The binder covers a patch of OrfD, from Brachyspira hyodysenteriae, formed by the N-terminal residues and two stretches of strand and loop. The patch mixes hydrophobic side chains with polar groups and lysines.

Target: MYLPIAEKKKQQLIAKYNIEKEIIALENVILNKPSIIETDQFYTINGHKFPIYKRSSSAIFSSNICLKDQLILFFIRCNDKVLFTDIKFEE

Starting antibody Fv: VH: QVQLVQSGSEVKKPGASVKVSCKASGYDFEDSIYSWVRQAPGQGLEWMGWIIVYFGEAKYGNNLQGRVTVTTDTSTATAYMEVRSLTSDDTAVYYCARMDIDDDEEDDMVWGQGTLVTVSS VL: DVVMTQSPLSLPVTLGQPASISCRSSQSLEDSDGESELNWFQQRPGQSPRRLIYKASERASGVPDRFSGSGSGTTFTLKISRVEAEDVGIYYCMQSFQERSTFGQGTKVEIK

Here is the predicted structure of the unmutated complex.
């Protein structure tokens, strides 16, 4: 699930760059949890602080395409669920 | 239009339990945080607890922990609050309130109409 | 838990005049982003509460601009620039800095 504002950003990036497949691939990597990077930032909900994690498109192993760090998903975790808080794409 | 409709007033005896429902309409239930607040007659507001619907994660007030359970049912878009082992000090109007999980939104809290729970011997 | 202390507890006001309500917290409400997690609520007679201000100074949607919040850290103020008859009620501050939120005692605003 994405925060409403992050879902808007996702749809805008899909429309502008046609990267939906890359976004889905990165989502699947994050949901399968091989490794993630904890940021030094928190997403706070009613005083409860959730560490923000990130994963870049460098996690997508494709011999035909290299996105490096162009696509980044930010997320929090609780009770075996993932909530995506932000998405960025740098050309 | 976003609305929260709470269950009707209740009269209980000491030692009983009460479960108040809060039915939501007009928005995504899973994007919601529900808070429960009570007000004894002539008294101020007391925060009881809250739940993040998506995570099922609840937090409670210090003096109420152990007697209060906050839950949700996504299939009916309903939040619940249960108080066990009632005493006369639990006589109050109980309110539910909804916020969006996105803390930067301009969306405001929406409040239910309140549910009077009277505990009398 | 964070203790919230309001002053005054009773505030008689004259229509059209300004009103000011103070709230103090027992510890800083400032988060890592520099924002204070302090809310102001209004409860009109016989009604559910409504939020007026969040993050100390942000007006909630549909709240008239005669309401303003200020302050940071441990000291906060709610101001009504020109009191109207519909402003009668009880006003509460509430901290959402900790996961166990707490309210002030309330300030009853009445027309003289």
């Amino acid at each position: 699930m994405y925060l409403p504002i992050a879902e808007k950003k996702k749809q805008q990036l899909i429309a502008k760059y046609n990267i939906e497949k890359e976004i889905i691939a990165l989502e699947n990597v994050i949901l399968n949890k091989p490794s993630i990077i904890e940021t030094d930032q928190f997403y706070t909900i009613n005083g409860h602080k959730f560490p923000i994690y990130k994963r870049s498109s460098s996690a997508i192993f494709s011999s035909n395409i290299c996105l490096k760090d162009q696509l980044i998903l930010f997320f929090i975790r609780c009770n075996d669920k993932v909530l995506f808080t932000d998405i960025k794409f740098e050309e | 239009q976003v609305q929260l409709v709470q269950s009707g007033s209740e009269v209980k005896k000491p030692g009983a339990s009460v479960k108040v429902s809060c039915k939501a309409s007009g928005y995504d239930f899973e994007d919601s945080i529900y808070s429960w607040v009570r007000q004894a007659p002539g008294q101020g507001l007391e925060w009881m607890g809250w739940i993040i619907v998506y995570f099922g994660e609840a937090k409670y007030g210090n003096n109420l922990q152990g007697r209060v359970t906050v839950t949700t049912d996504t299939s009916t878009a309903t939040a619940y609050m249960e108080v066990r082992s009632l005493t006369s000090d639990d006589t109050a109007v109980y309110y539910c309130a909804r916020m969006d999980i996105d803390d930067d939104e301009e969306d405001d809290m929406v409040w239910g109409q309140g549910t009077l729970v009277t505990v009398s011997s | 838990d964070v203790v919230m202390t309001q002053s005054p507890l009773s505030l008689p006001v004259t229509l059209g005049q300004p009103a000011s309500i103070s709230c103090r917290s027992s510890q800083s409400l400032e988060d890592s982003d520099g924002e204070s997690e302090l809310n102001w609520f209004q409860q009109r007679p016989g009604q559910s509460p409504r939020r007026l201000i969040y993050k100390a100074s942000e007006r909630a949607s549909g709240v008239p601009d005669r309401f303003s919040g200020s302050g940071s850290g441990t000291t906060f103020t709610l101001k009504i620039s020109r009191v109207e008859a519909e402003d009668v009620g009880i006003y509460y501050c509430m901290q959402s800095f900790q996961e166990r939120s707490t309210f002030g005692q309330g300030t009853k605003v009445e027309i003289k």

Every structure and outcome here comes from prediction, with nothing measured in an assay. Numbering is sequential along each chain. Binder residues are marked VH or VL, and unmarked ones belong to the target. Each mutant is made from and compared with the incumbent, the best design so far.

## Mutant 1

What follows from four VH changes: S to L at position 35, Y to L at 54, G to Y at 56 and E to Y at 57?

Computed binding goes down sharply. VH Y54 lay against M1, K81, V82 and L83, hydrogen-bonding to K81 and V82; leucine keeps only the packing with M1 and L83. VH Y57 gains H48 but gives up a hydrogen bond to N79.

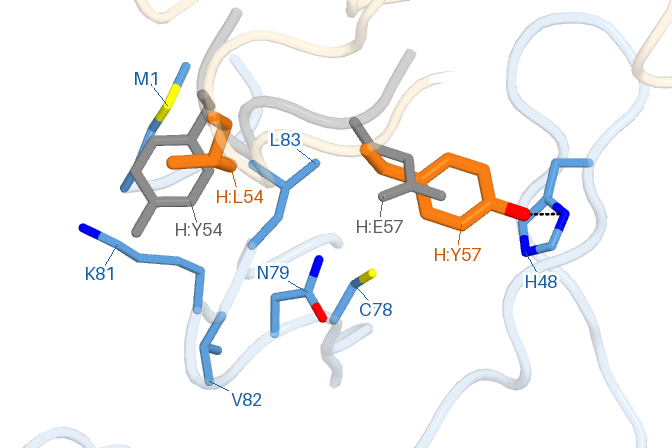
VH Y54L and E57Y near M1, H48 and K81, with old side chains gray, new ones orange and target residues blue. Each close-up shows one of several predicted models, with close polar atoms joined by dashes; only those that persist from model to model count as bonds in the text.

## Mutant 2

What about D to Q at VH position 103, Q to E at VL 98 and S to H at VL 101?

The set is predicted to be helpful and becomes the incumbent. VH Q103 trades a backbone bond to Y43 for packing on I45. Both it and VL H101 hydrogen-bond to N46, whose amide and backbone plausibly welcome these polar partners.

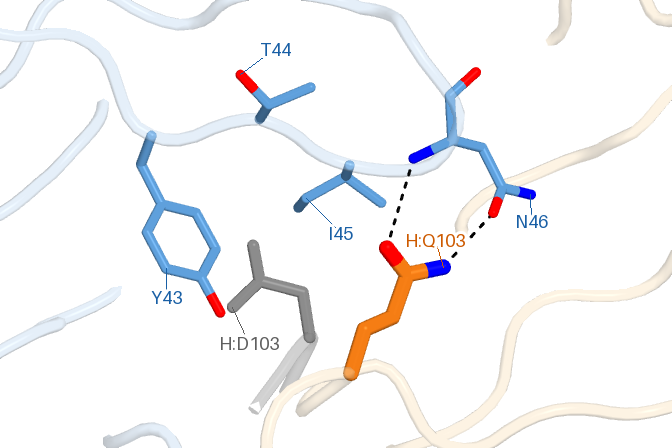
VH D103Q beside Y43, I45 and N46.

## Mutant 3

How do D to Y at VH position 102, Q to Y at VH 103, E to L at VL 99 and H to T at VL 101 fare?

They are predicted to be very harmful. The four positions lose their hydrogen bonds to I5, N46 and H48. The tyrosines find L3, P4 and Y43, apparently poor compensation.

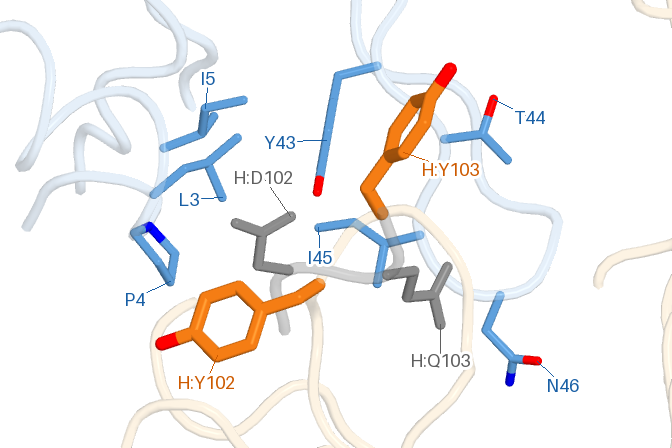
VH D102Y and Q103Y near P4, Y43 and N46.

## Mutant 4

What comes of D to E at VH position 104, E to D at VH 105, F to L at VL 97 and H to Y at VL 101?

Computed binding goes down. VL Y101 still bonds to N46, but no longer to its backbone. The other three positions barely reach the target, so the cause is uncertain.

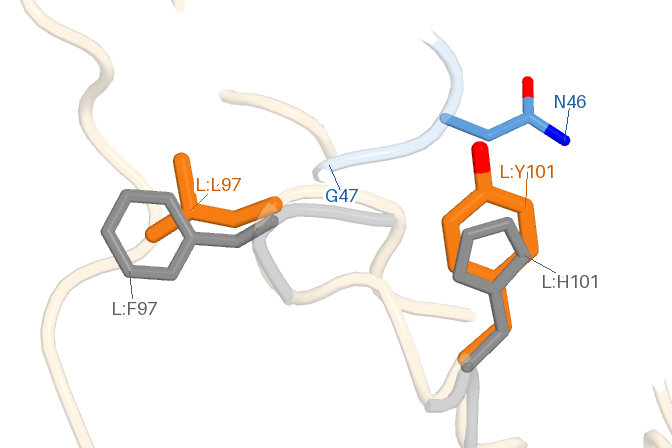
VL H101Y and F97L beside N46 and G47.

## Mutant 5

What happens with F to L at VH position 55, I to V at VH 101, D to L at VH 104 and F to N at VL 97?

The combination is predicted to be harmful. VH F55 nestled among F50, I76, C78, K81 and L83. Leucine misses I76 and K81, suggesting it underfills this largely hydrophobic site. VH V101 also leaves I45 for L3.

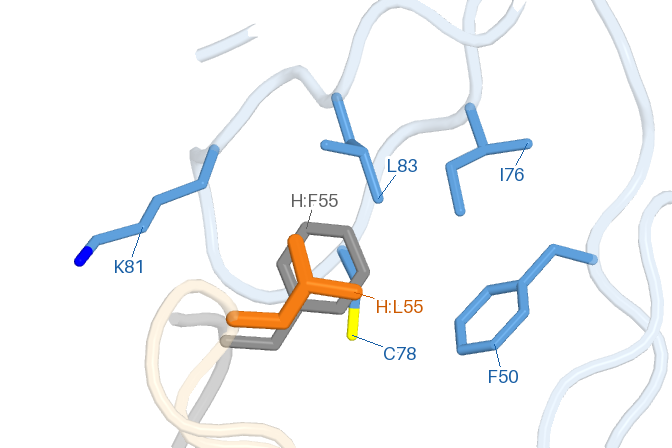
VH F55L among F50, I76 and L83.

## Mutant 6

What is the effect of S to A at VH position 35, F to K at VH 55 and S to R at VL 96?

Computed binding goes down steeply, and no reliable docked arrangement emerges. A charge in the hydrophobic site of VH F55 is a plausible cause, though there are no new contacts to check.

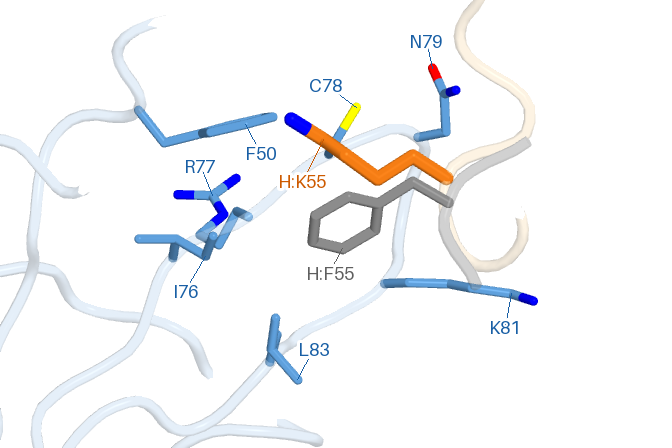
VH F55K laid onto the incumbent's pose, near F50, I76 and K81.

## Mutant 7

Where do three VH changes lead: D to H at position 31, G to T at 56 and M to E at 99?

They are predicted to be harmless, and the incumbent stays. VH H31 keeps M1 and adds P4 and a hydrogen bond to the Y2 backbone, without net gain. The other two only graze the target.

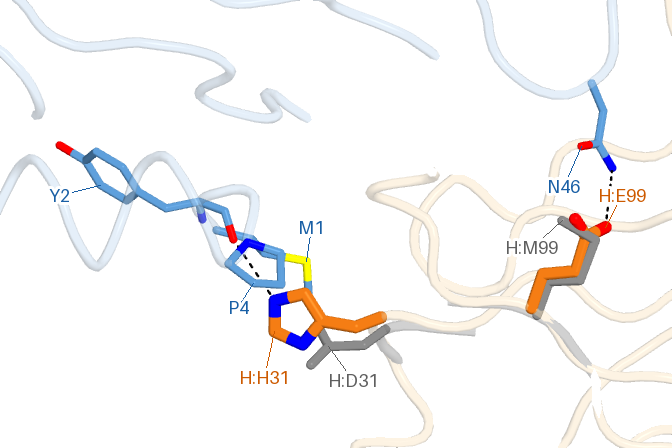
VH D31H and M99E with M1, Y2, P4 and N46.

## Mutant 8

What if leucine goes in three times: F to L at VH position 55, E to L at VH 105 and H to L at VL 101?

Computed binding goes down. VH L55 loses I76, K81 and L83, while VL L101 has no polar side chain to bond with the N46 backbone. New packing between VH L105 and P4 seems insufficient.

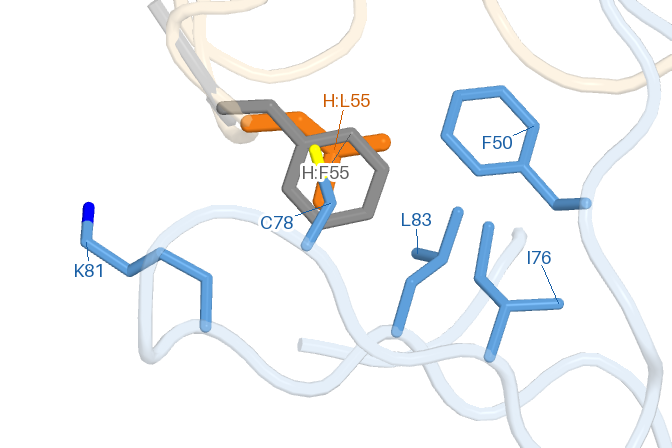
VH F55L near F50, C78 and L83.

## Mutant 9

What results from I to V at VH position 33 and M to T at VH 99?

Computed binding goes up, making this the incumbent. VH V33 largely withdraws from I45, and VH T99, like the methionine, only brushes N46. VH W50 gains a hydrogen bond to the N46 backbone, so smaller neighbors may let that loop settle.

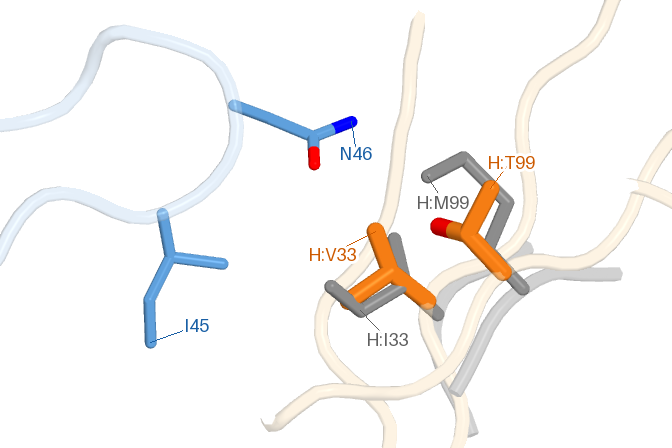
VH I33V and M99T beside I45 and N46.

## Mutant 10

How does VH respond to Y to L at position 54, E to H at 57, I to F at 101 and Q to T at 103?

The predicted effect is harmful. VH F101 adds M1, L3 and Y43, but the other positions surrender hydrogen bonds to K81, V82, N79, Y43 and N46, which probably matters more.

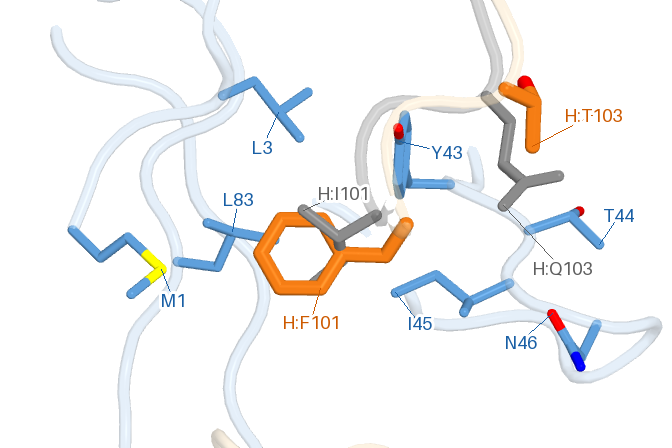
VH I101F and Q103T near L3, Y43 and I45.

## Mutant 11

What do D to H at VH position 31 and D to E at VH 108 do?

Computed binding holds level, so neither is kept. VH H31 again picks up Y2 and P4, while VH 108 has no lasting target contact with either side chain.

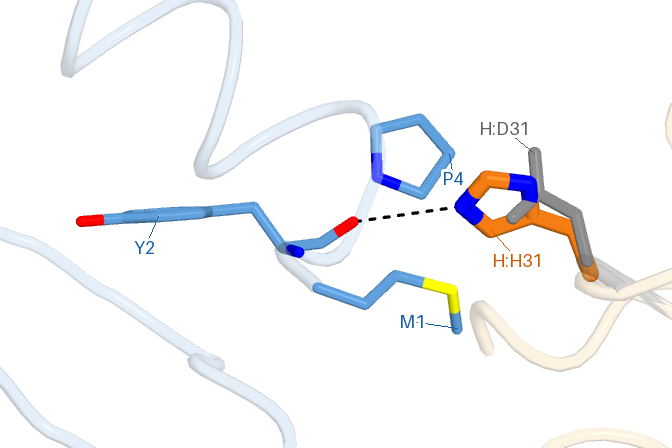
VH D31H beside M1, Y2 and P4.

## Mutant 12

And D to H at VH position 31 with S to D at VL 32?

This pair is predicted to be harmless, leaving the incumbent in place. VH H31 bonds to the Y2 backbone, and VL D32 only skims K49.

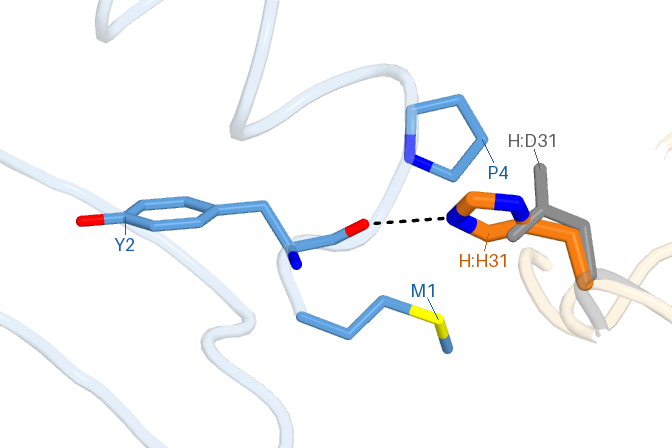
VH D31H near M1 and Y2.

## Mutant 13

What follows from E to D at VH position 30, Y to K at VH 54, F to N at VH 55 and F to P at VL 97?

Computed binding goes down heavily, and the binder shifts on the target. VH K54 retreats to M1 and Y2, and VH N55 makes only a backbone bond to K81. Polar side chains apparently cannot hold the hydrophobic surface around L83.

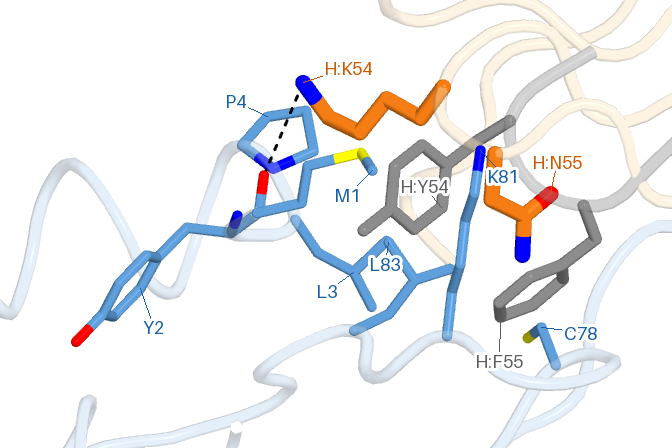
VH F55N and Y54K near M1, K81 and L83.

## Mutant 14

What about D to H at VH position 31, E to F at VH 57, D to P at VH 100 and S to D at VL 32?

Together they are predicted to be helpful, and all four enter the incumbent. VH F57 exchanges the N79 hydrogen bond for packing on H48 and F50, extending the aromatic cluster. VL D32 now forms a salt bridge with K49.

Since VH H31 and VL D32 were neutral as a pair, the gain presumably needs VH F57, VH P100 or both. The proline makes no lasting contact but could stiffen its loop.

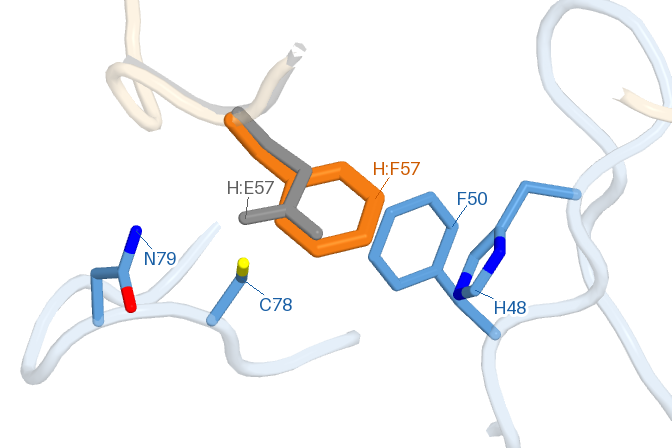
VH E57F beside H48, F50 and C78.

## Mutant 15

How do W to S at VH position 50 and H to F at VL 101 turn out?

Computed binding goes down. VH S50 hydrogen-bonds to N46 but lacks the broad ring that covered N46 and H48. VL F101 adds packing on G47 yet loses the bond to the N46 backbone.

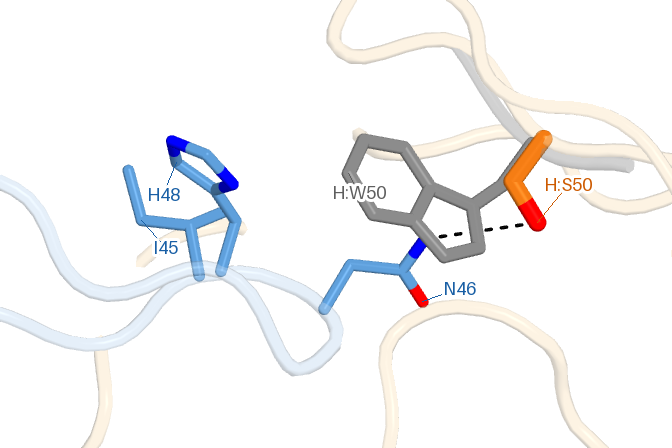
VH W50S beside N46 and H48.

## Mutant 16

What comes of these VH changes: Y to I at position 54, F to H at 55, F to L at 57 and Q to L at 103?

The prediction is strongly harmful. VH I54 scarcely meets the target, VH H55 loses I76, R77, K81 and L83, and VH L57 retains only H48. VH L103 preserves the Y43 contacts, which points toward the other three.

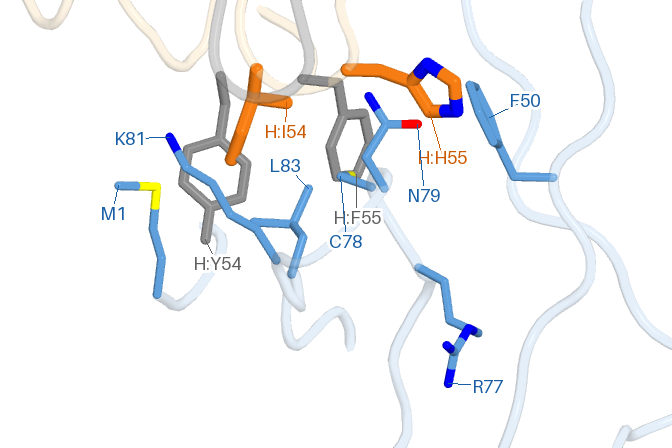
VH F55H and Y54I near F50, K81 and L83.

## Mutant 17

What happens with Y to R at VH position 54, I to V at VH 101, F to Y at VL 97 and H to K at VL 101?

Computed binding goes down. VH R54 keeps the V82 hydrogen bond but loses L83 and brings positive charge close to K81, a likely penalty. VL K101 maintains the N46 contacts.

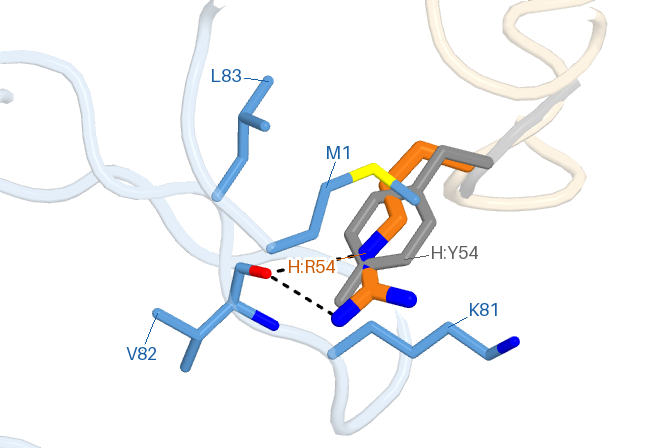
VH Y54R beside K81, V82 and L83.

## Mutant 18

What is the effect of E to V at VL position 99 and H to L at VL 101?

The pair is predicted to be harmful. Both still pack against the target, but the hydrogen bonds to H48 and the N46 backbone vanish, suggesting that this loop needs polar partners.

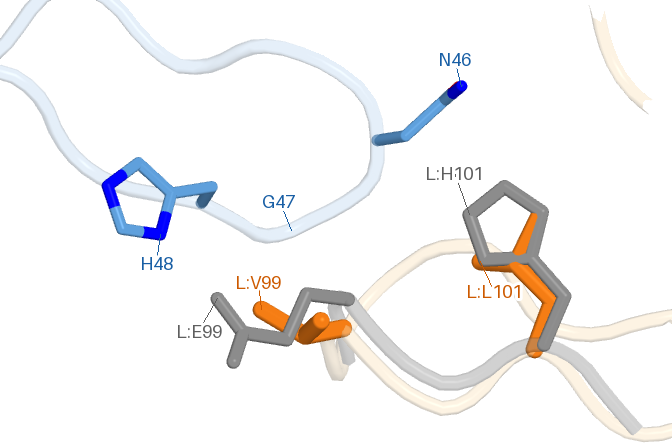
VL E99V and H101L along N46, G47 and H48.

## What the target favors

The best design is mutant 14, which also carries the changes from mutants 2 and 9. Its computed binding is far above the start's, and its interface is predicted with confidence.

Final design: VH: QVQLVQSGSEVKKPGASVKVSCKASGYDFEHSVYSWVRQAPGQGLEWMGWIIVYFGFAKYGNNLQGRVTVTTDTSTATAYMEVRSLTSDDTAVYYCARTPIDQDEEDDMVWGQGTLVTVSS VL: DVVMTQSPLSLPVTLGQPASISCRSSQSLEDDDGESELNWFQQRPGQSPRRLIYKASERASGVPDRFSGSGSGTTFTLKISRVEAEDVGIYYCMQSFEERHTFGQGTKVEIK

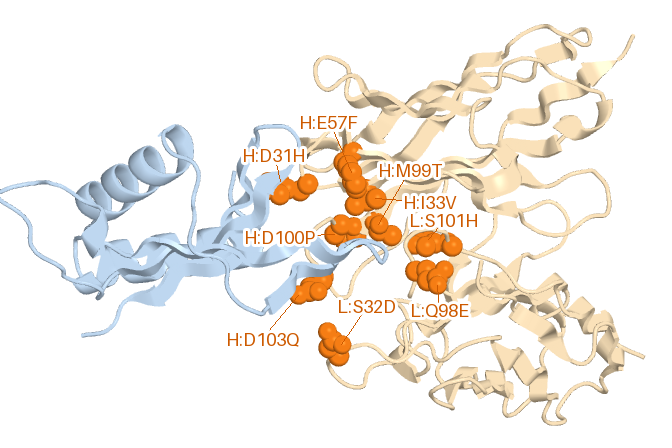
The final complex, with the target pale blue, the binder pale orange and side chains differing from the start as orange spheres.

Every mutant combines changes, so lessons about single positions are inferences. The predictions favor an aromatic cluster in CDR-H2: VH Y54 across M1 and K81 to L83, VH F55 among F50, I76 and L83, and VH W50 and F57 against H48. VH I52 and I101 supply hydrophobic cover for I45.

The loop around N46 appears to want hydrogen-bonding partners, with VL H101 at the N46 backbone and VL E99 at H48, while small residues fit nearby at VH 33 and 99. VH H31 and VL D32 add edge contacts but bring no predicted gain by themselves.

The predictions argue against smaller or charged replacements at VH 54 and 55, especially positive charge near K81, and against trading the hydrogen bonds at N46 and H48 for hydrophobic packing alone.